Student: One lysine in this site has three acidic binder side chains gathered around it. It belongs to ER membrane protein complex subunit 2 from Echinostoma caproni.

The target sequence is: MNHLTTQFKKSSRVHRLSGLYLEKKGRFEDAHAVYTQLLNEDPTNTLARKRMIAMLKAQRKITEAIDGLRQYLNT

The starting design, a 74-residue minibinder, is: MSERARELRREIRKVQRAFRRAVSKLDRAASSSPPSSPDDRIDHAERLDELRDDVDNTAFLLAYLRAELERAES

This is the structural model for those sequences.
Amino acid sequence: MNHLTTQFKKSSRVHRLSGLYLEKKGRFEDAHAVYTQLLNEDPTNTLARKRMIAMLKAQRKITEAIDGLRQYLNT
Amino acid sequence: MSERARELRREIRKVQRAFRRAVSKLDRAASSSPPSSPDDRIDHAERLDELRDDVDNTAFLLAYLRAELERAES
């Protein structure tokens, strides 16, 4: 694994870990914002997209979660 | 109503295939020997988490679509 690839993975992981911390604290709206930021930086980040949908489910925003899943599965 | 039900049935079949694929991929990945390198082990763990999310999300969508189909047919 080259140095640049490792640095991008580590930066993305740090932000993802921040989201996971917020999830564990029950701060689902805040975690959702972290995952949205990751998607803005890299729209192909499927881990962040799936966690964003999980945050919508945790907030009981079922229609939004379904809409997100349908969009994801159609790509 | 009948057109809505046909659309839901088509979508359910698509998502059922995605569910089965996610389960199969998760089983294969979970049965693999862990990689030796620390970075590769982290990548492997993230892959497993992603596949578990795929299974959960397709199951969740299937439950929703089946409920909608029942309403459309009643």
């Amino acid at each position: 694994m080259n140095h640049l690839t490792t640095q991008f993975k580590k930066s993305s992981r740090v932000h993802r870990l921040s989201g996971l911390y917020l999830e564990k604290k029950g701060r689902f709206e805040d975690a959702h914002a972290v995952y949205t930021q990751l998607l803005n930086e890299d729209p192909t980040n499927t881990l962040a997209r799936k966690r964003m949908i999980a945050m919508l489910k945790a907030q009981r925003k079922i229609t939004e979660a379904i809409d997100g899943l349908r969009q994801y599965l159609n790509t | 109503m009948s057109e809505r039900a046909r659309e839901l049935r088509r979508e359910i079949r698509k998502v059922q295939r995605a569910f089965r694929r996610a389960v199969s991929k998760l089983d294969r990945a979970a049965s693999s020997s862990p990689p030796s390198s620390p970075d590769d082990r982290i990548d492997h763990a993230e892959r497993l988490d992603e596949l578990r999310d795929d299974v959960d999300n397709t199951a969740f969508l299937l439950a929703y679509l089946r409920a909608e189909l029942e309403r459309a047919e009643s």

Tutor: That lysine is the target's K50, met by the binder's E50, D53 and D54. Every structure and outcome here is computed, and none has been checked by experiment. We compare each mutant with the reference, the best design so far, and edits always name binder residues.

Student: Take E46Q/N57T. E46 forms salt bridges with the target's R13 and R16 and touches L47, while N57 hydrogen-bonds to the target's K57 and touches L69.

Tutor: Predicted affinity falls sharply, and the mutant has no reliable placement on the target. Glutamine lacks the charge that suits two arginines, a plausible cause, though N57T may share the blame.

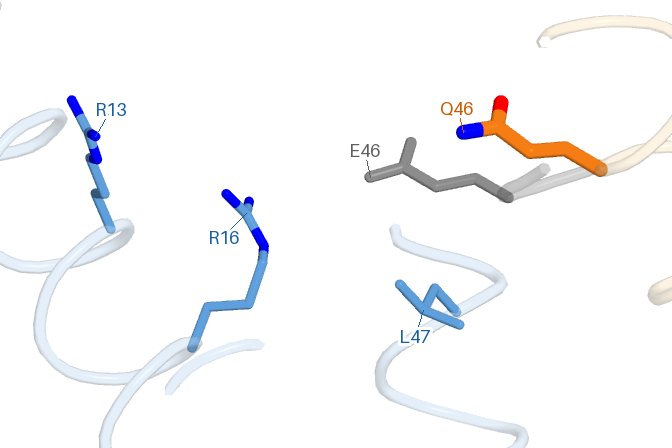
E46Q beside the target's R13, R16 and L47, with the old side chain gray, the new one orange and target residues blue. The close-ups each come from a single predicted structure, whose polar contacts are dashed; a bond that most other predictions lack is treated as absent in the text.

Student: What about I42K/D43N? I42 rests against the target's R13, and D43 pairs with its K9 and R13.

Tutor: This is a far poorer predicted binder, again with no dependable pose. Adding a positive charge and removing a negative one probably suits this basic patch badly.

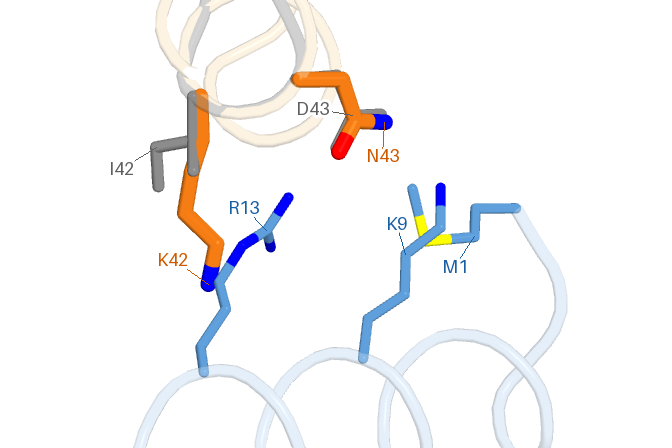
I42K/D43N laid onto the earlier pose, with the target's M1, K9 and R13.

Student: In F60W/Y64V, F60 starts among the target's K57, I62, A65, I66 and L69, and Y64 lies against I66.

Tutor: The predicted effect is strongly negative. Both new residues keep those partners, yet the distant I42 and E46 lose contacts with the target's R13 and R16. The binder may sit differently, but the local contacts don't explain why.

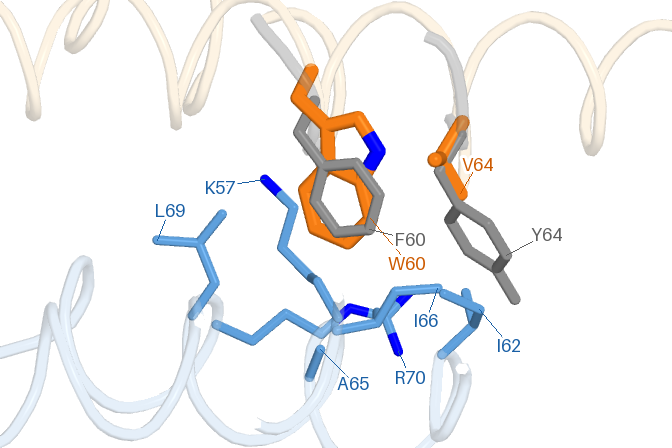
F60W/Y64V with the target's K57, I62, A65, I66, L69 and R70.

Student: And D43E/L65D? D43 has its salt bridges to the target's K9 and R13, while L65 only grazes R70.

Tutor: The pair is predicted to weaken binding greatly. D65 and the binder's E68 gain salt bridges to the target's R70, but E43 finds no lasting partner, and I42 and E46 lose contacts with R13 and R16. Gains at one end apparently don't offset losses at the other.

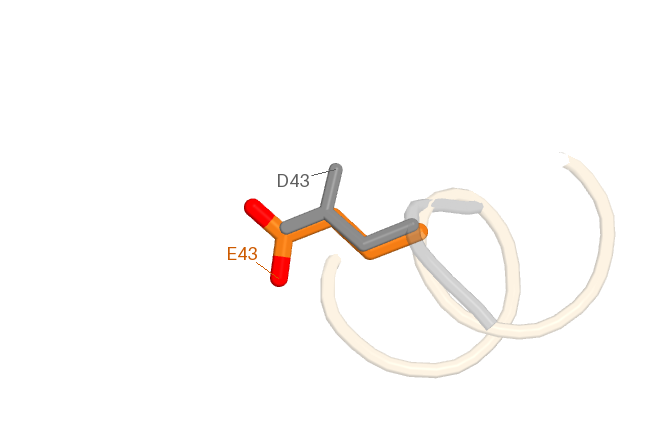
D43E with the old binder laid onto the new pose and no target residue near enough to draw.

Student: D53L replaces an aspartate that touches the target's K50 and forms a salt bridge with R51.

Tutor: Predicted affinity rises, and this becomes the reference. L53 lies against both of those residues, and the binder's E50 adds packing against the target's T46. Lysine and arginine have long hydrocarbon stems, and covering them seems worth more here than the salt bridge.

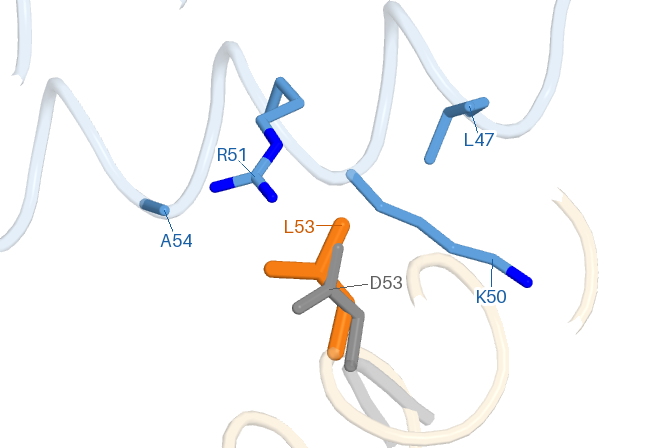
D53L with the target's L47, K50, R51 and A54.

Student: How about E50Q? The binder's E50 pairs with the target's K50, hydrogen-bonds to T46, and touches T46 and L47.

Tutor: It is a poorer predicted binder. Q50 hydrogen-bonds to the target's T46 and K50, but the salt bridge goes, as does the contact between the binder's E46 and the target's L47. With the shape so similar, the charge probably matters.

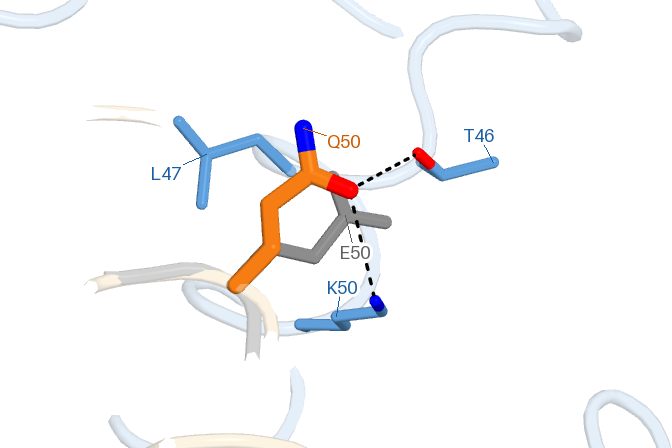
E50Q with the target's T46, L47 and K50.

Student: E11P/F60H changes E11, which pairs with the target's R70, and F60, in the mostly nonpolar patch around I66.

Tutor: Predicted affinity falls steeply, and no trustworthy pose emerges. Proline can disrupt the first helix as well as removing the charge, and histidine is more polar than phenylalanine. Either could be responsible.

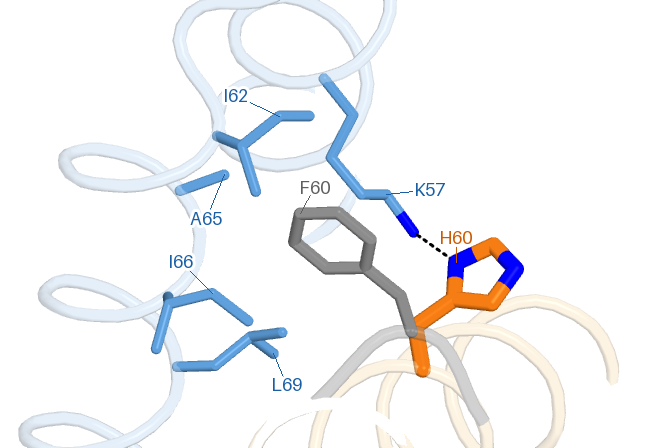
F60H with the target's K57, I62, A65, I66 and L69.

Student: L53 now covers the target's K50 and R51. What does L53F do?

Tutor: It is predicted to weaken binding severely. F53 touches the target's K50 and A54 but leaves R51, and the binder's E50 loses its hold on T46. The ring may be too bulky to sit where leucine does.

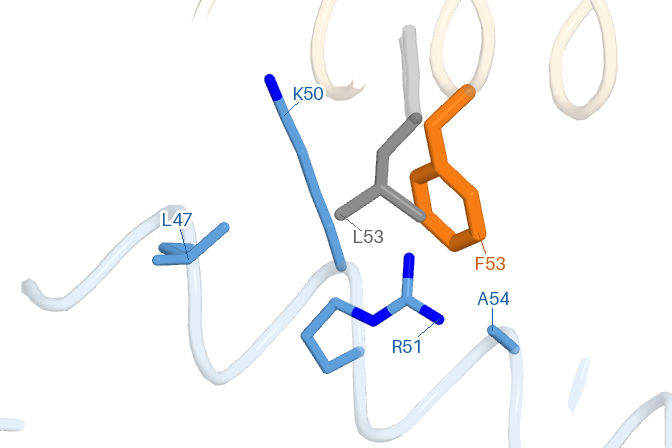
L53F with the target's L47, K50, R51 and A54.

Student: Consider A18I/Y64W. A18 has no regular partner, and Y64 touches the target's I66.

Tutor: The predicted effect is positive, so both edits enter the reference. W64 spans the target's I66 and R70, and I18 just brushes L73. The binder's L61 also reaches R70, and its K14 hydrogen-bonds to the backbone of L73. The broader ring plausibly helps, but the two edits can't be separated.

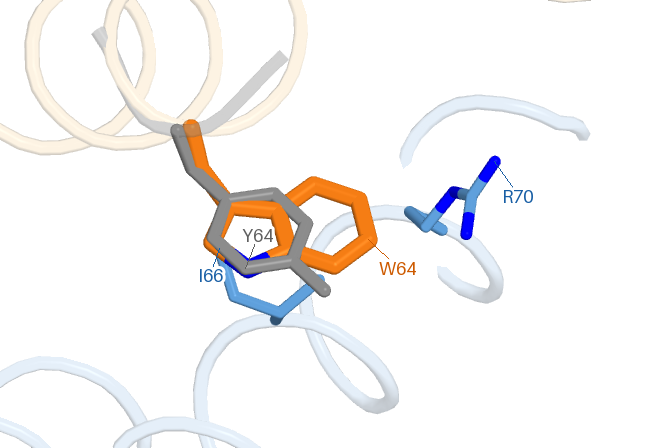
Y64W with the target's I66 and R70.

Student: With E11K/L61R, E11 starts paired with the target's R70, and L61 nestles against I66, L69 and R70.

Tutor: The mutant is a much poorer predicted binder and cannot be placed with confidence. Both edits bring positive charge toward the target's R70, and one removes a nonpolar contact, so repulsion and lost packing are likely causes.

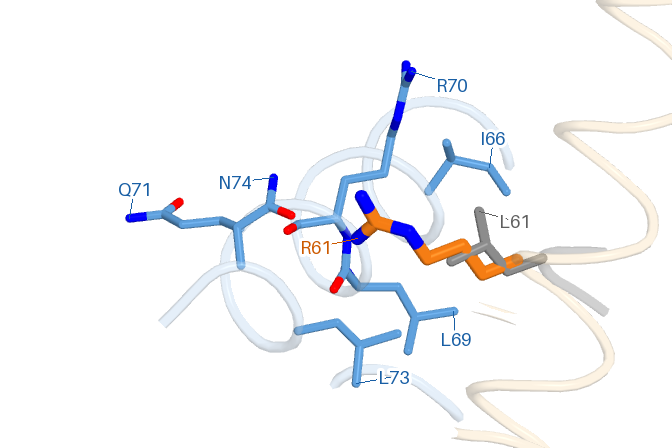
L61R laid onto the earlier pose, with the target's I66, L69, R70, Q71, L73 and N74.

Student: And K14M/L53I? K14 hydrogen-bonds to the target's N74 and the backbone of L73, and L53 rests on K50 and R51.

Tutor: Predicted affinity falls. M14 loses the hydrogen bonds and only skims those residues, while the binder's I53 keeps leucine's partners. The lost bonds may matter, or isoleucine, branched close to the backbone, may fit less well.

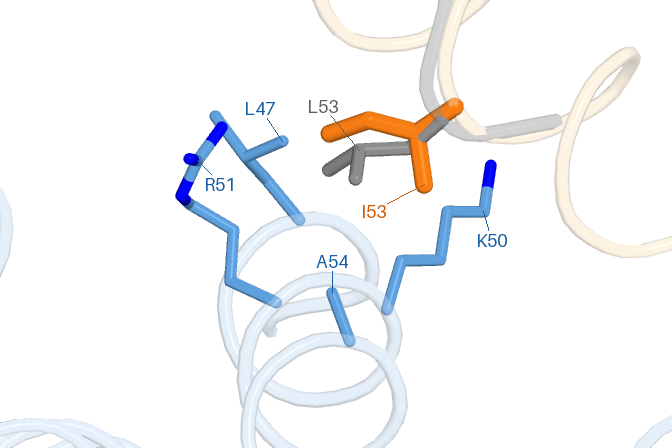
L53I with the target's L47, K50, R51 and A54.

Student: K14R/N57L changes that same lysine, along with N57, which now hydrogen-bonds to the backbone of the target's K50 and touches L69.

Tutor: Together they are predicted to strengthen binding, and both join the reference. R14 keeps the lysine's hydrogen bonds, and L57 fits against the target's K50, A54 and L69. Some contacts go, including the binder's E50 with T46 and F60 with L69. Leucine's wider nonpolar contact may outweigh that, though neither edit is isolated.

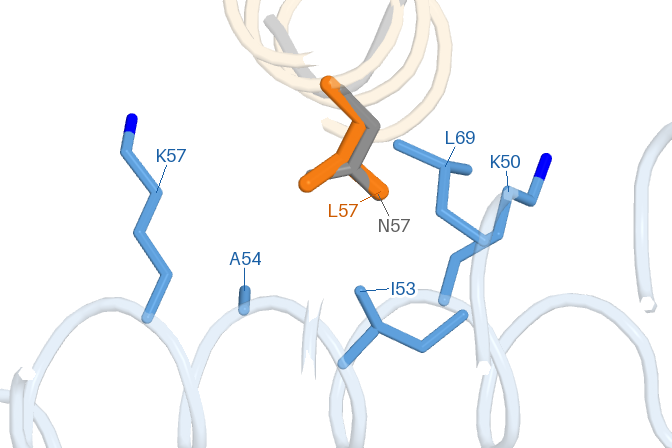
N57L with the target's K50, I53, A54, K57 and L69.

Student: What of L53F/L65Y, with L53 on the target's K50 and R51, and L65 at the fringe of R70?

Tutor: The predicted effect is large and negative. F53 touches the target's K50, R51 and A54, and Y65 hydrogen-bonds to R70. However, the binder's E11 loses R70, its R14 loses the L73 backbone, and its L57 loses A54. Since L53F also fares badly alone, crowding by the ring is a reasonable suspect.

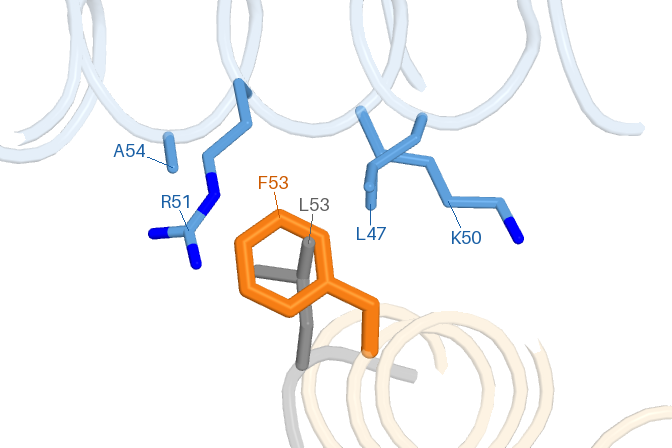
L53F with the target's L47, K50, R51 and A54.

Student: In R52H/F60W, R52 has no persistent contact, and F60 touches the target's K57, I62, A65 and I66.

Tutor: Predicted affinity is about unchanged, and the reference stays. H52 remains uninvolved, while W60 keeps those partners and adds the target's L69. Tryptophan seems to fit here, which casts some suspicion on Y64V in the earlier pair, although the surrounding design differs.

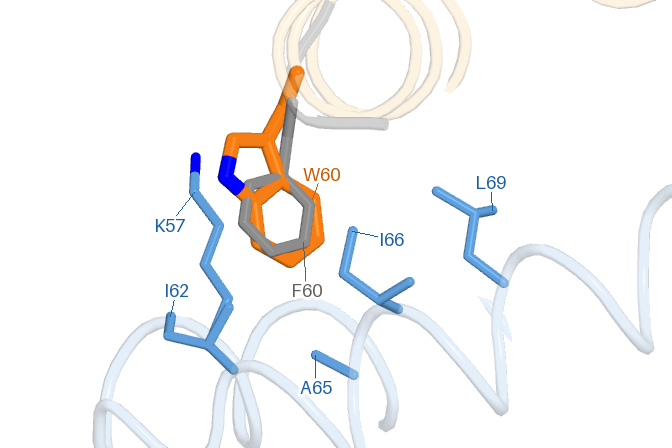
F60W with the target's K57, I62, A65, I66 and L69.

Student: I42V/F60M? I42 now hardly reaches the target's R13, and F60 has the same four partners.

Tutor: The predicted effect is neutral, so neither edit is kept. V42 is just as marginal, and M60 retains the target's K57, A65 and I66 but not I62. A flexible nonpolar chain can apparently stand in for the ring.

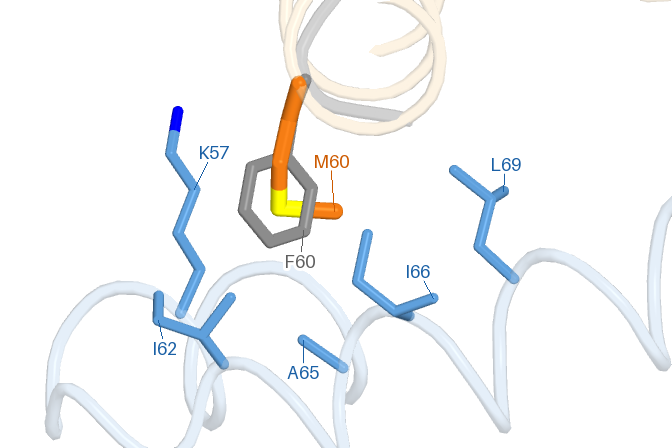
F60M with the target's K57, I62, A65, I66 and L69.

Student: Then there is L8K/E50K. L8 grazes the target's R70, and the binder's E50 touches L47 and pairs with the target's K50.

Tutor: This is predicted to weaken binding. K8 puts a like charge near the target's R70, and the new lysine at binder position 50 keeps only L47. Both could hurt, and the lost salt bridge echoes E50Q.

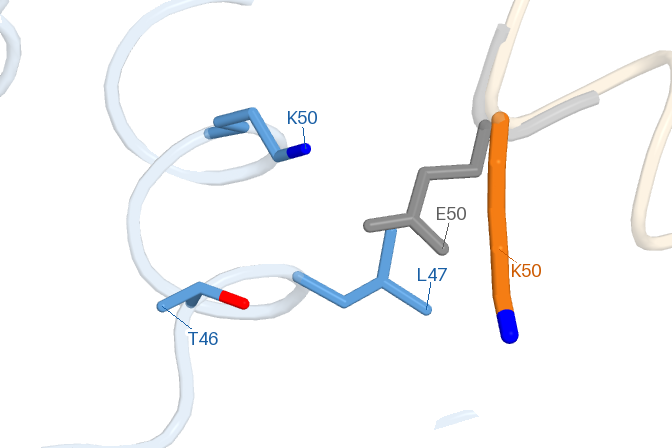
E50K with the target's T46, L47 and K50.

Student: R14W replaces the arginine that hydrogen-bonds to the target's N74 and the backbone of L73.

Tutor: It is neither a better nor a poorer predicted binder, and R14 stays. W14 lies against both residues, so packing seems able to replace the hydrogen bonds. The earlier methionine provides little of either.

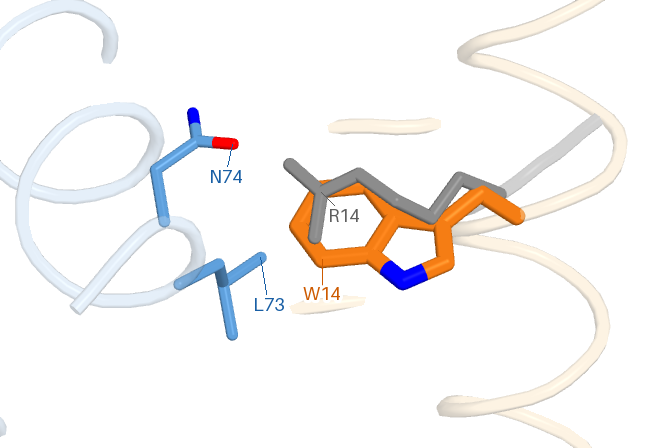
R14W with the target's L73 and N74.

Student: How does L53V/F60Y fare? L53 covers the target's K50 and R51, and F60 meets K57, I62, A65 and I66.

Tutor: Predicted affinity falls. V53 scarcely reaches its partners, and Y60 keeps only the target's K57 and I66. Valine may be too short, or tyrosine's hydroxyl may be unwelcome in that patch.

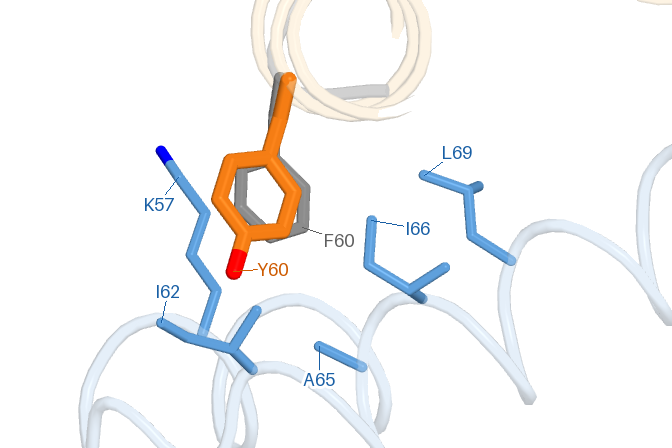
F60Y with the target's K57, I62, A65, I66 and L69.

Student: And L8F, where the leucine makes only slight contact with the target's R70?

Tutor: Predicted affinity holds about level, so the reference is unchanged. F8 is equally peripheral, and its extra bulk seems to find nothing to cover.

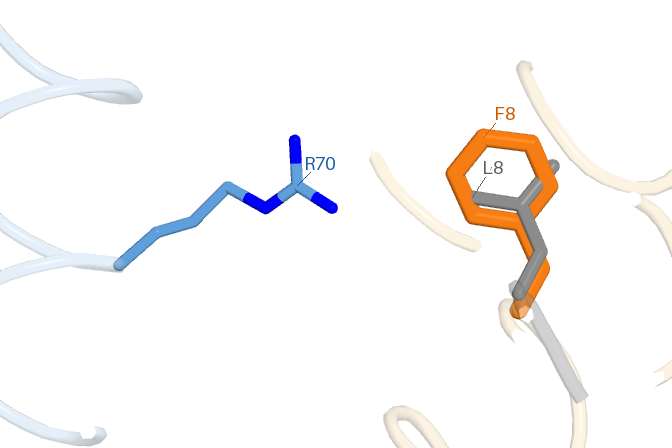
L8F beside the target's R70.

Student: Which design comes out best overall?

Tutor: The one carrying K14R/A18I/D53L/N57L/Y64W. It is a far better predicted binder than the start, with a confidently modelled interface.

Its sequence is: MSERARELRREIRRVQRIFRRAVSKLDRAASSSPPSSPDDRIDHAERLDELRLDVDLTAFLLAWLRAELERAES

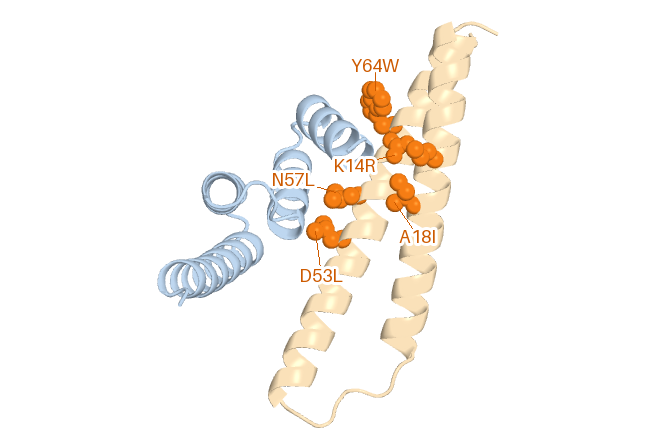
The whole final complex, with the target pale blue, the binder pale orange and the side chains that differ from the start as orange spheres.

Student: So what does this target want from a binder?

Tutor: The predictions favor a nonpolar stripe along the binder's second helix, supported by acidic residues. The binder's E46 pairs with the target's R16, its E50 and D54 with K50, and its E11 with R70. Among these, only the acid at position 50 has support from a single edit.

In the stripe, binder position 53 does best with leucine, covering the stems of the target's K50 and R51. The binder's L57, F60, L61 and W64 continue across the target's A54, I62, A65, I66 and L69 to R70. Position 60 appears to accept tryptophan or methionine too. On the first helix, position 14 can meet the target's L73 and N74 through hydrogen bonds or a broad ring.

The predictions argue against phenylalanine at binder position 53 and against removing the charge at 50. Less certainly, because the edits come in pairs, they disfavor new positive charges near the target's R13 or R70, changes to D43 or E46, proline at 11, isoleucine or valine at 53, histidine or tyrosine at 60, and a small residue at 64.